# Shaping a minibinder for a CheW-like protein

The target is a CheW-like domain-containing protein from Cyanobacteriota, and the sequence shown may be just one domain of it.

Target: MTNSLDSILLTTSLDSLNLKPSPPETQRRLLRFPMSHQDSALLPLEQIGEVLRVNVRDILPVPQMPGCVLGICNWRGDMLWLVDLSQLLGYLSLDQQEQLADVLVVLVVQVNEQSIGLVVSQVNDIEYHNLQHLQPAVPGVFPPKLLPFILGSLPEDQGIVLNINAISHYPLWQRHRE

Starting binder, a helical minibinder of 66 residues: DRILRIVRRVFGEDSEFAERLARVIEKMYEQNGQNVKKLIKKLRKPFGPMDEDKLEELIRELEKLQ

Modelled complex:
Amino acid sequence: MTNSLDSILLTTSLDSLNLKPSPPETQRRLLRFPMSHQDSALLPLEQIGEVLRVNVRDILPVPQMPGCVLGICNWRGDMLWLVDLSQLLGYLSLDQQEQLADVLVVLVVQVNEQSIGLVVSQVNDIEYHNLQHLQPAVPGVFPPKLLPFILGSLPEDQGIVLNINAISHYPLWQRHRE
Amino acid sequence: DRILRIVRRVFGEDSEFAERLARVIEKMYEQNGQNVKKLIKKLRKPFGPMDEDKLEELIRELEKLQ
Repeated sequence: MTNSLDSILLTTSLDSLNLKPSPPETQRRLLRFPMSHQDSALLPLEQIGEVLRVNVRDILPVPQMPGCVLGICNWRGDMLWLVDLSQLLGYLSLDQQEQLADVLVVLVVQVNEQSIGLVVSQVNDIEYHNLQHLQPAVPGVFPPKLLPFILGSLPEDQGIVLNINAISHYPLWQRHRE
Repeated sequence: DRILRIVRRVFGEDSEFAERLARVIEKMYEQNGQNVKKLIKKLRKPFGPMDEDKLEELIRELEKLQ
């Protein structure tokens, strides 16, 4: 151990390089964020195009939209729809949780070639997990609205991983057309 | 500006919502290089128009500026 790692590498004839790190390509980067005071979820980082901070005054509420739709804002010349992710997933809204601050954290995702802003109370950590170890989520533990978005549950109660692309299959926009 | 007047006319000239929406759309216009064709493309995204009839009317009026 007094030698540098470079010295260890130079002794490559040692079949005994017992250092077998997990291949990085088997693990995915996931962003953890709270859905309520008790529950958090993970979203694959590759599904997130950008993380924004948006002032509430720059959000235009739109009448006759579903309650989880906070409104629209301008983002890089696009009309970005902002959705309360907790409320979408069947938890109390950020406002009901007293988490609707003056400056909101927004996860910009792509759905059907259109950007949507998912509003969360905060972002926690980026974590590495092997998604091949995902297990089926246990019904009855989560709000029913959440189930279609669950990609799977990590072992040892480490949380659920979401597939936000499922939002495209839900009648979020269809409901305001009735 | 002509775009602002069109937006306010379509969504209601005496409406606080229409005034704020007009400002959003004007910023979109500026950030798309003051190019009406680009603005229309952004407005026709398949996701989330607040009122499809009024949005279609807005687009028709903007198309006359091309």

The site spans the target's R57 to M65 and I72 to W81, along with residues around Q114 and W173. All structures and binding effects here come from computer models, and none is measured. Each mutant makes one swap in the running best, which at first is the starting binder.

## 1. M28→R

Binder M28, in helix 2, packs against target G77, D78 and M79. What verdict would you give M28→R for binding?

Prediction: Strongly unfavourable; modelled binding drops sharply. The mutant has no reliable pose. Despite the nearby D78, this spot probably suits a nonpolar chain better than a bulky charge.

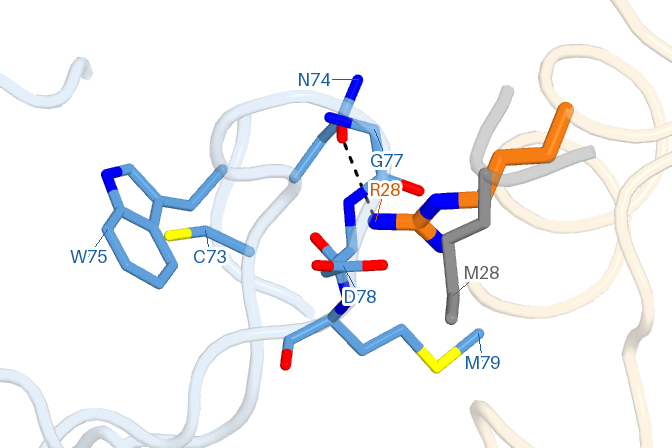
M28→R near target G77, D78 and M79, with the old side chain gray, the new one orange and target residues blue. Only one of the repeated predictions is pictured each time, with dashes for its possible hydrogen bonds; the text goes by what most predictions agree on, which may be fewer bonds.

## 2. F47→G

Binder F47, in helix 3, rests on target Q114, I116 and W173. Does F47→G strengthen the binder's hold?

Prediction: No, computed binding gets much weaker. No convincing placement emerges. Glycine removes the whole side chain, likely leaving a largely hydrophobic patch uncovered.

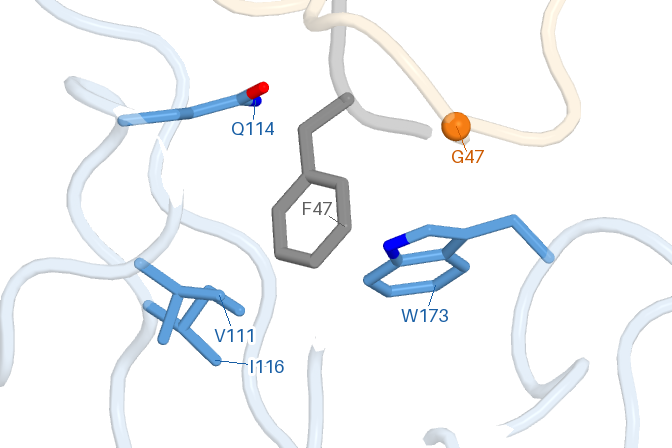
F47→G, laid onto the earlier design's pose, near target Q114, I116 and W173.

## 3. F47→H

Histidine offers another ring where binder F47 meets target Q114, I116 and W173. Should I expect F47→H to leave binding intact, or change it?

Prediction: Expect a large change for the worse. The pose is again uncertain. Histidine is smaller and more polar, so both swaps suggest that this patch needs hydrophobic bulk.

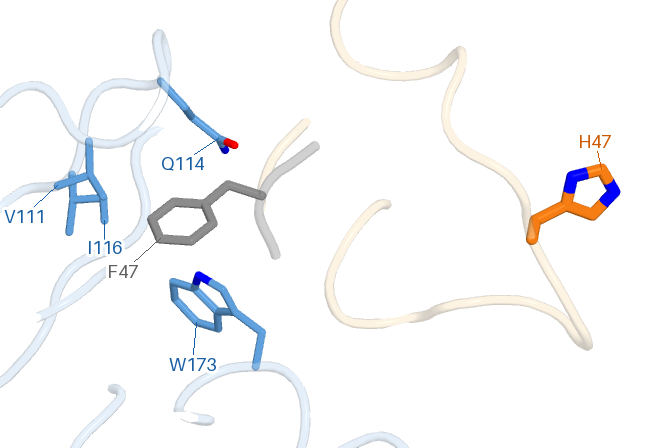
F47→H, overlaid on the earlier design's pose, beside target Q114, I116 and W173.

## 4. L43→M

Binder L43, in helix 3, only grazes target M79. How would you judge L43→M?

Prediction: Unfavourable; predicted binding goes down. The mutant cannot be placed with confidence. So light a contact hardly explains the loss; leucine may help support the binder's own fold.

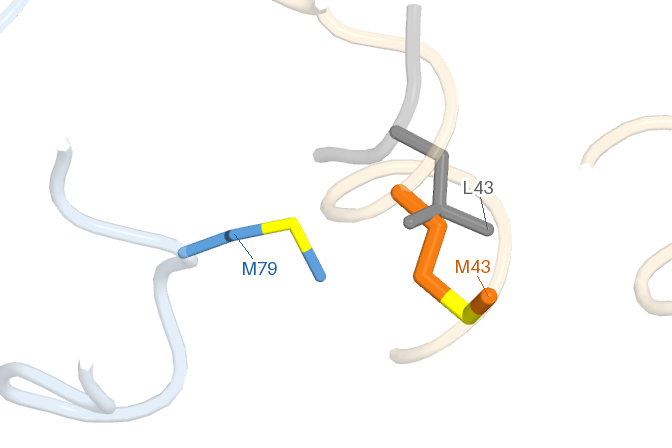
L43→M beside target M79.

## 5. R20→H

Binder R20, in helix 2, hydrogen-bonds to the backbone of target I59 and lies against L60. Does R20→H tighten the hold?

Prediction: No, modelled binding is far weaker. No dependable pose is found. Histidine is probably too short to lie along L60 and still reach the target's backbone.

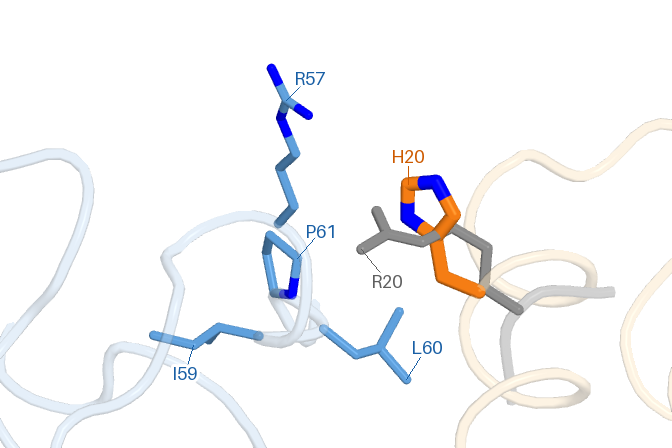
R20→H near target R57, I59, L60 and P61.

## 6. K27→E

Binder K27, in helix 2, just brushes target N74. Should I expect K27→E to preserve binding, or change it?

Prediction: Expect a change for the better, and this mutant becomes the running best. E27 also just brushes N74, so contacts do not explain the gain. The reversed charge may suit target arginines such as R57 and R76, or the binder's own lysine-rich surface.

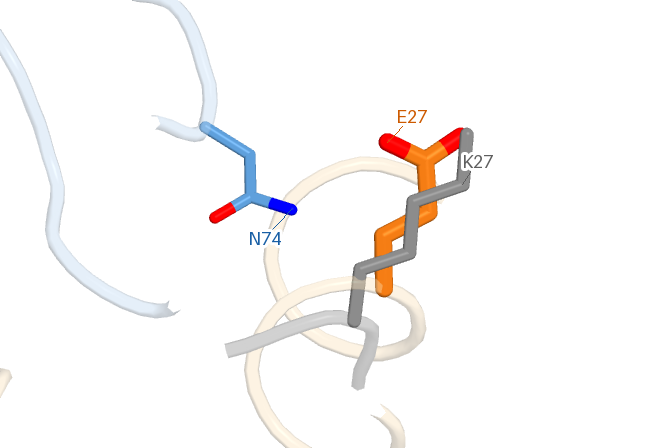
K27→E beside target N74.

## 7. E52→P

Binder E52, in helix 4, forms a salt bridge with target R175. What is the verdict on E52→P?

Prediction: Neutral; computed binding is about flat, so the swap is not kept. P52 has no lasting target contact, while binder P49 gains packing on target W81. The bridge may be worth little, or the new packing may offset its loss.

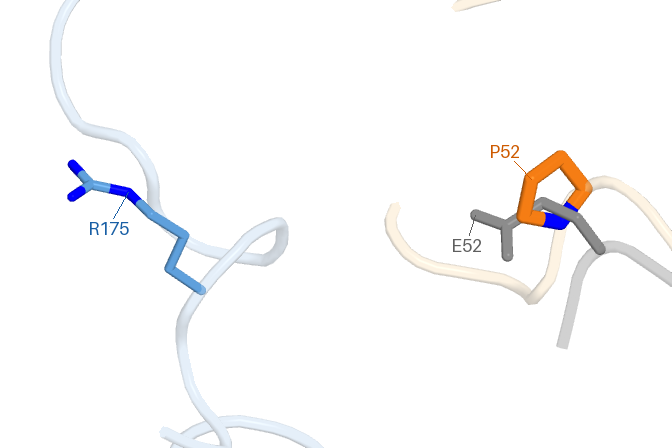
E52→P near target R175.

## 8. R20→Y

In the running best, binder R20 hydrogen-bonds to the backbone of target R57 and I59 and packs on L60. Does R20→Y strengthen binding?

Prediction: No, predicted binding falls steeply. The pose becomes unreliable. Like histidine, tyrosine is a rigid ring that probably cannot match arginine's flexible reach and several hydrogen-bond donors.

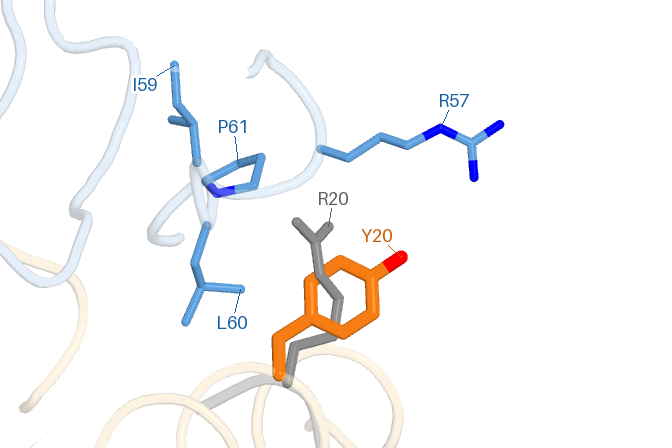
R20→Y, laid onto the earlier design's pose, near target R57, I59 and L60.

## 9. M28→A

Binder M28 now sits against target N74, G77, D78 and M79. Should I expect M28→A to leave binding intact, or alter it?

Prediction: Expect it to become much worse. No trustworthy pose remains. Alanine likely leaves a gap; together with the arginine result, this suggests that the spot needs both length and nonpolar character.

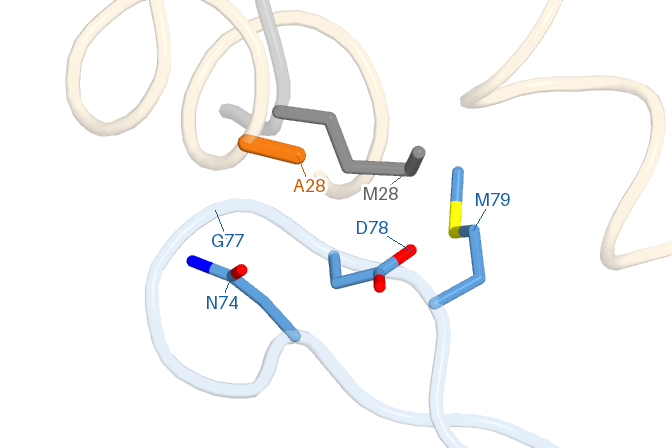
M28→A near target N74, G77, D78 and M79.

## 10. F17→E

Binder F17, in helix 2, covers target L60, V62 and P63. What verdict would you give F17→E?

Prediction: Strongly unfavourable; modelled binding goes far down. The binder's position is left in doubt. Glutamate would give up water to face nonpolar side chains that cannot balance its charge, a likely cause of the loss.

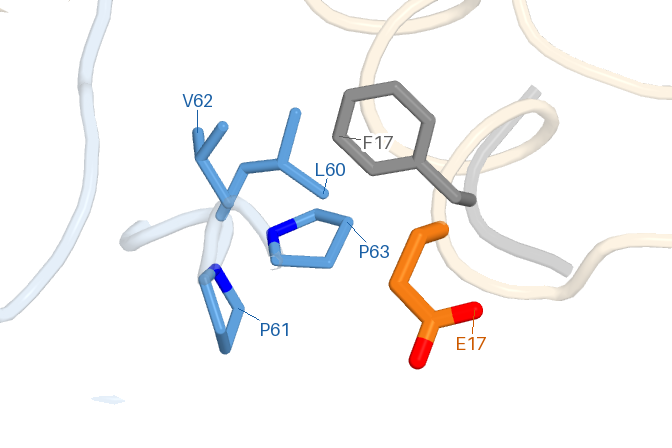
F17→E near target L60, V62 and P63.

## 11. V24→M

Binder V24, in helix 2, makes only glancing contact with target L60 and N74. Does V24→M strengthen the hold?

Prediction: Yes, computed binding strengthens, and M24 joins E27 in the running best. It packs against target I72 and C73. The longer nonpolar chain seems to fill space that valine cannot reach.

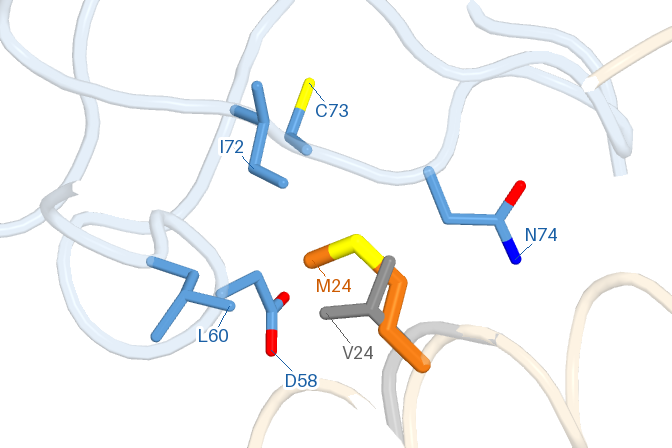
V24→M near target L60, I72, C73 and N74.

## 12. L21→I

Binder L21, in helix 2, leans on target L60. Should I expect L21→I to maintain binding, or change it?

Prediction: Expect a change for the worse. I21 still packs on L60, so the contact alone gives no explanation. Isoleucine branches next to the backbone, which may fit the helix and this surface less well.

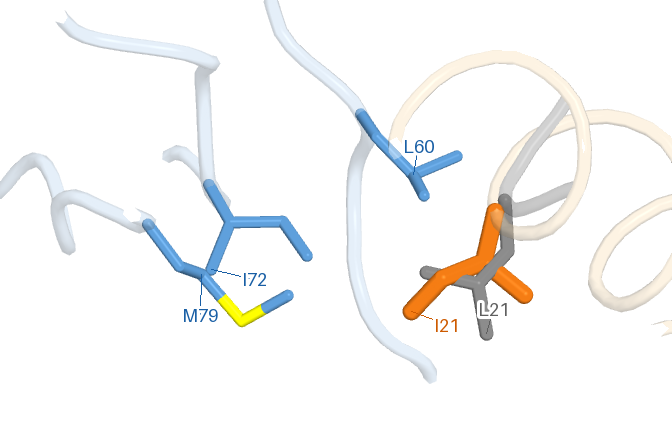
L21→I near target L60, I72 and M79.

## 13. M24→K

Binder M24 nestles against target I72 and C73. How would you rate M24→K?

Prediction: Strongly unfavourable; predicted binding drops a long way. K24 leaves those residues, instead packing on target N74 and hydrogen-bonding to the backbone of D58. Lysine has the length, but its charge probably keeps it off the hydrophobic patch.

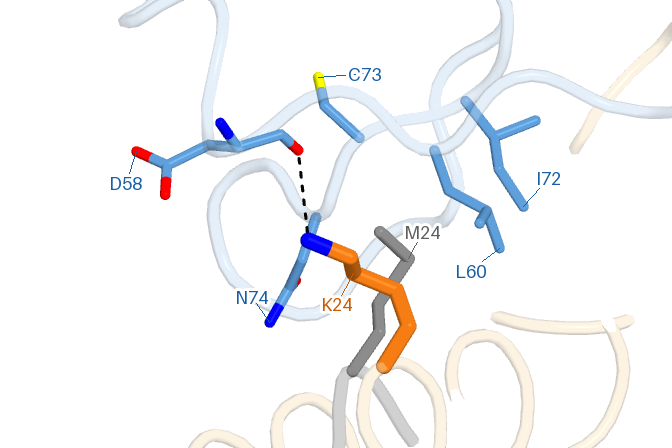
M24→K near target D58, I72, C73 and N74.

## 14. L21→V

Binder L21 again supplies the contact with target L60. Does L21→V improve the hold?

Prediction: No, modelled binding gets much weaker. V21 still touches L60, but binder F17 loses target V62 and P63. Valine branches like isoleucine and is shorter, so it may shift the helix enough to unseat F17.

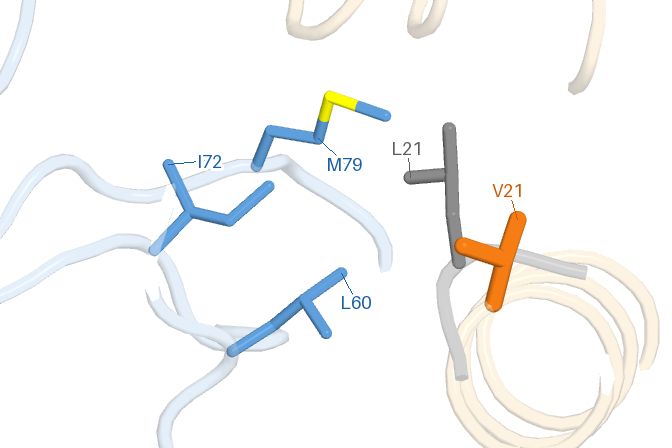
L21→V near target L60, I72 and M79.

## 15. P46→G

Binder P46, in helix 3, packs against target Q114. Should I expect P46→G to leave binding intact, or change it?

Prediction: Expect a change for the better, and the swap enters the running best. The G46 backbone hydrogen-bonds to target W81. Binder M24 gains packing on target L60, F47 on M79 and M50 on V62, while binder M28 loses target N74 and F47 loses W173. Removing proline's rigid ring plausibly lets the backbone relax and the interface resettle.

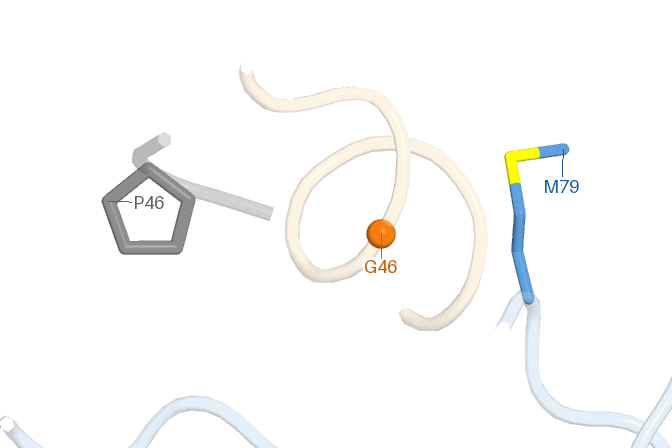
P46→G near target M79, with the old binder laid onto the new pose.

## 16. N35→D

Binder N35 lies in a loop with no stable target contact. What verdict would you give N35→D?

Prediction: Neutral; computed binding barely moves, and N35 stays. D35 has no lasting contact either, so the added charge probably sits too far from the target to matter.

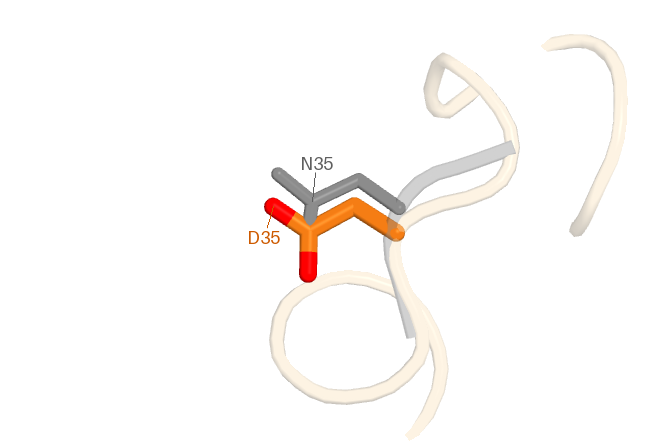
N35→D, with no target residue close enough to be drawn.

## 17. E52→P

With M24 and G46 in place, binder E52 still pairs with target R175. Does E52→P strengthen binding in this setting?

Prediction: No, modelled binding stays roughly where it was, and E52 remains. The salt bridge disappears, and binder P49 trades target W173 for L172. The loop before helix 4 seems to adjust at little cost.

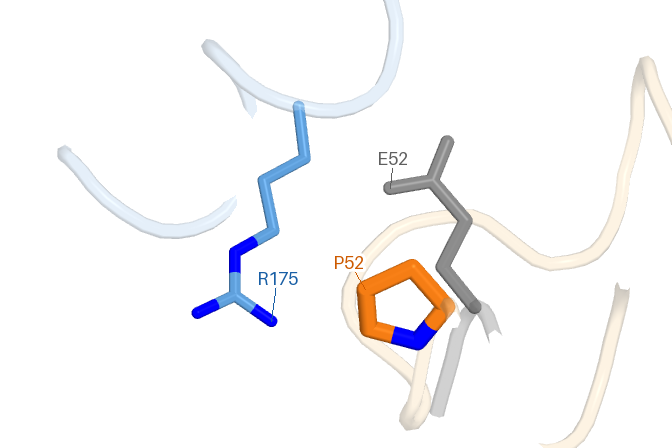
E52→P beside target R175.

## 18. E52→K

Lysine would put a positive charge where binder E52 bridges to target R175. Should I expect E52→K to leave binding intact, or change it?

Prediction: Expect it to stay about intact, with the running best unchanged. K52 makes no persistent target contact. Together with the proline mutants, this suggests that the bridge adds little, perhaps because water competes for both charges.

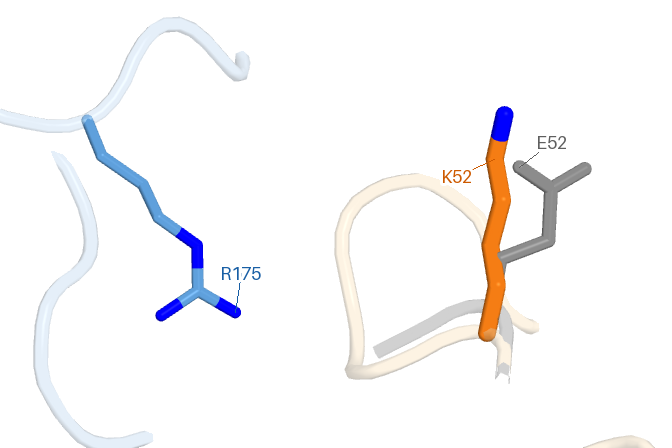
E52→K near target R175.

## What does this target want from a binder?

The best design overall carries K27→E, V24→M and P46→G. Its modelled interface is confident, and its predicted binding is far better than the starting binder's.

Final binder: DRILRIVRRVFGEDSEFAERLARMIEEMYEQNGQNVKKLIKKLRKGFGPMDEDKLEELIRELEKLQ

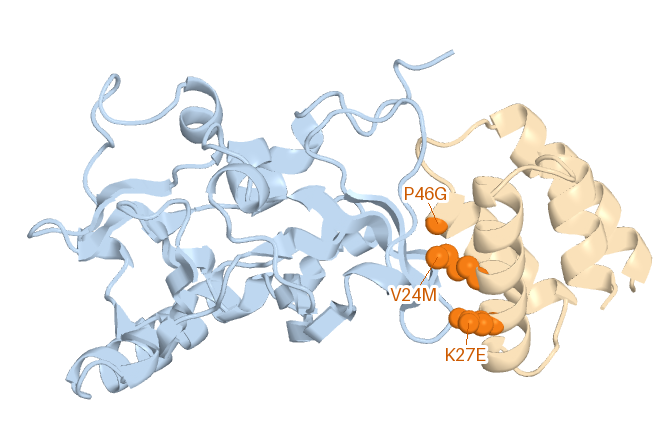
The final complex, with the target pale blue, the binder pale orange and side chains that differ from the start as orange spheres.

The predictions favour a nonpolar face on binder helix 2: F17 over target L60, V62 and P63, leucine at 21 against L60, and long methionines at 24 and 28, reaching I72 and C73, and G77 to M79, respectively. Beside them, they favour arginine at binder 20 for bonding to the target's backbone, and glutamate over lysine at 27.

Further along the binder, they favour leucine over methionine at 43, flexible glycine at 46 and a large hydrophobic ring at 47, though that position is tested only before P46→G moves it onto target M79. Binder Q31, N32 and K42 add polar contacts around target N74, G77 and D78, and P49 and M50 pack on W81, but none is swapped. Binder positions 35 and 52 tolerate the swaps tried.

The predictions argue against charges at binder 17, 24 and 28, much smaller side chains at 28 and 47, histidine at 47, rings at 20, and branching next to the backbone at 21.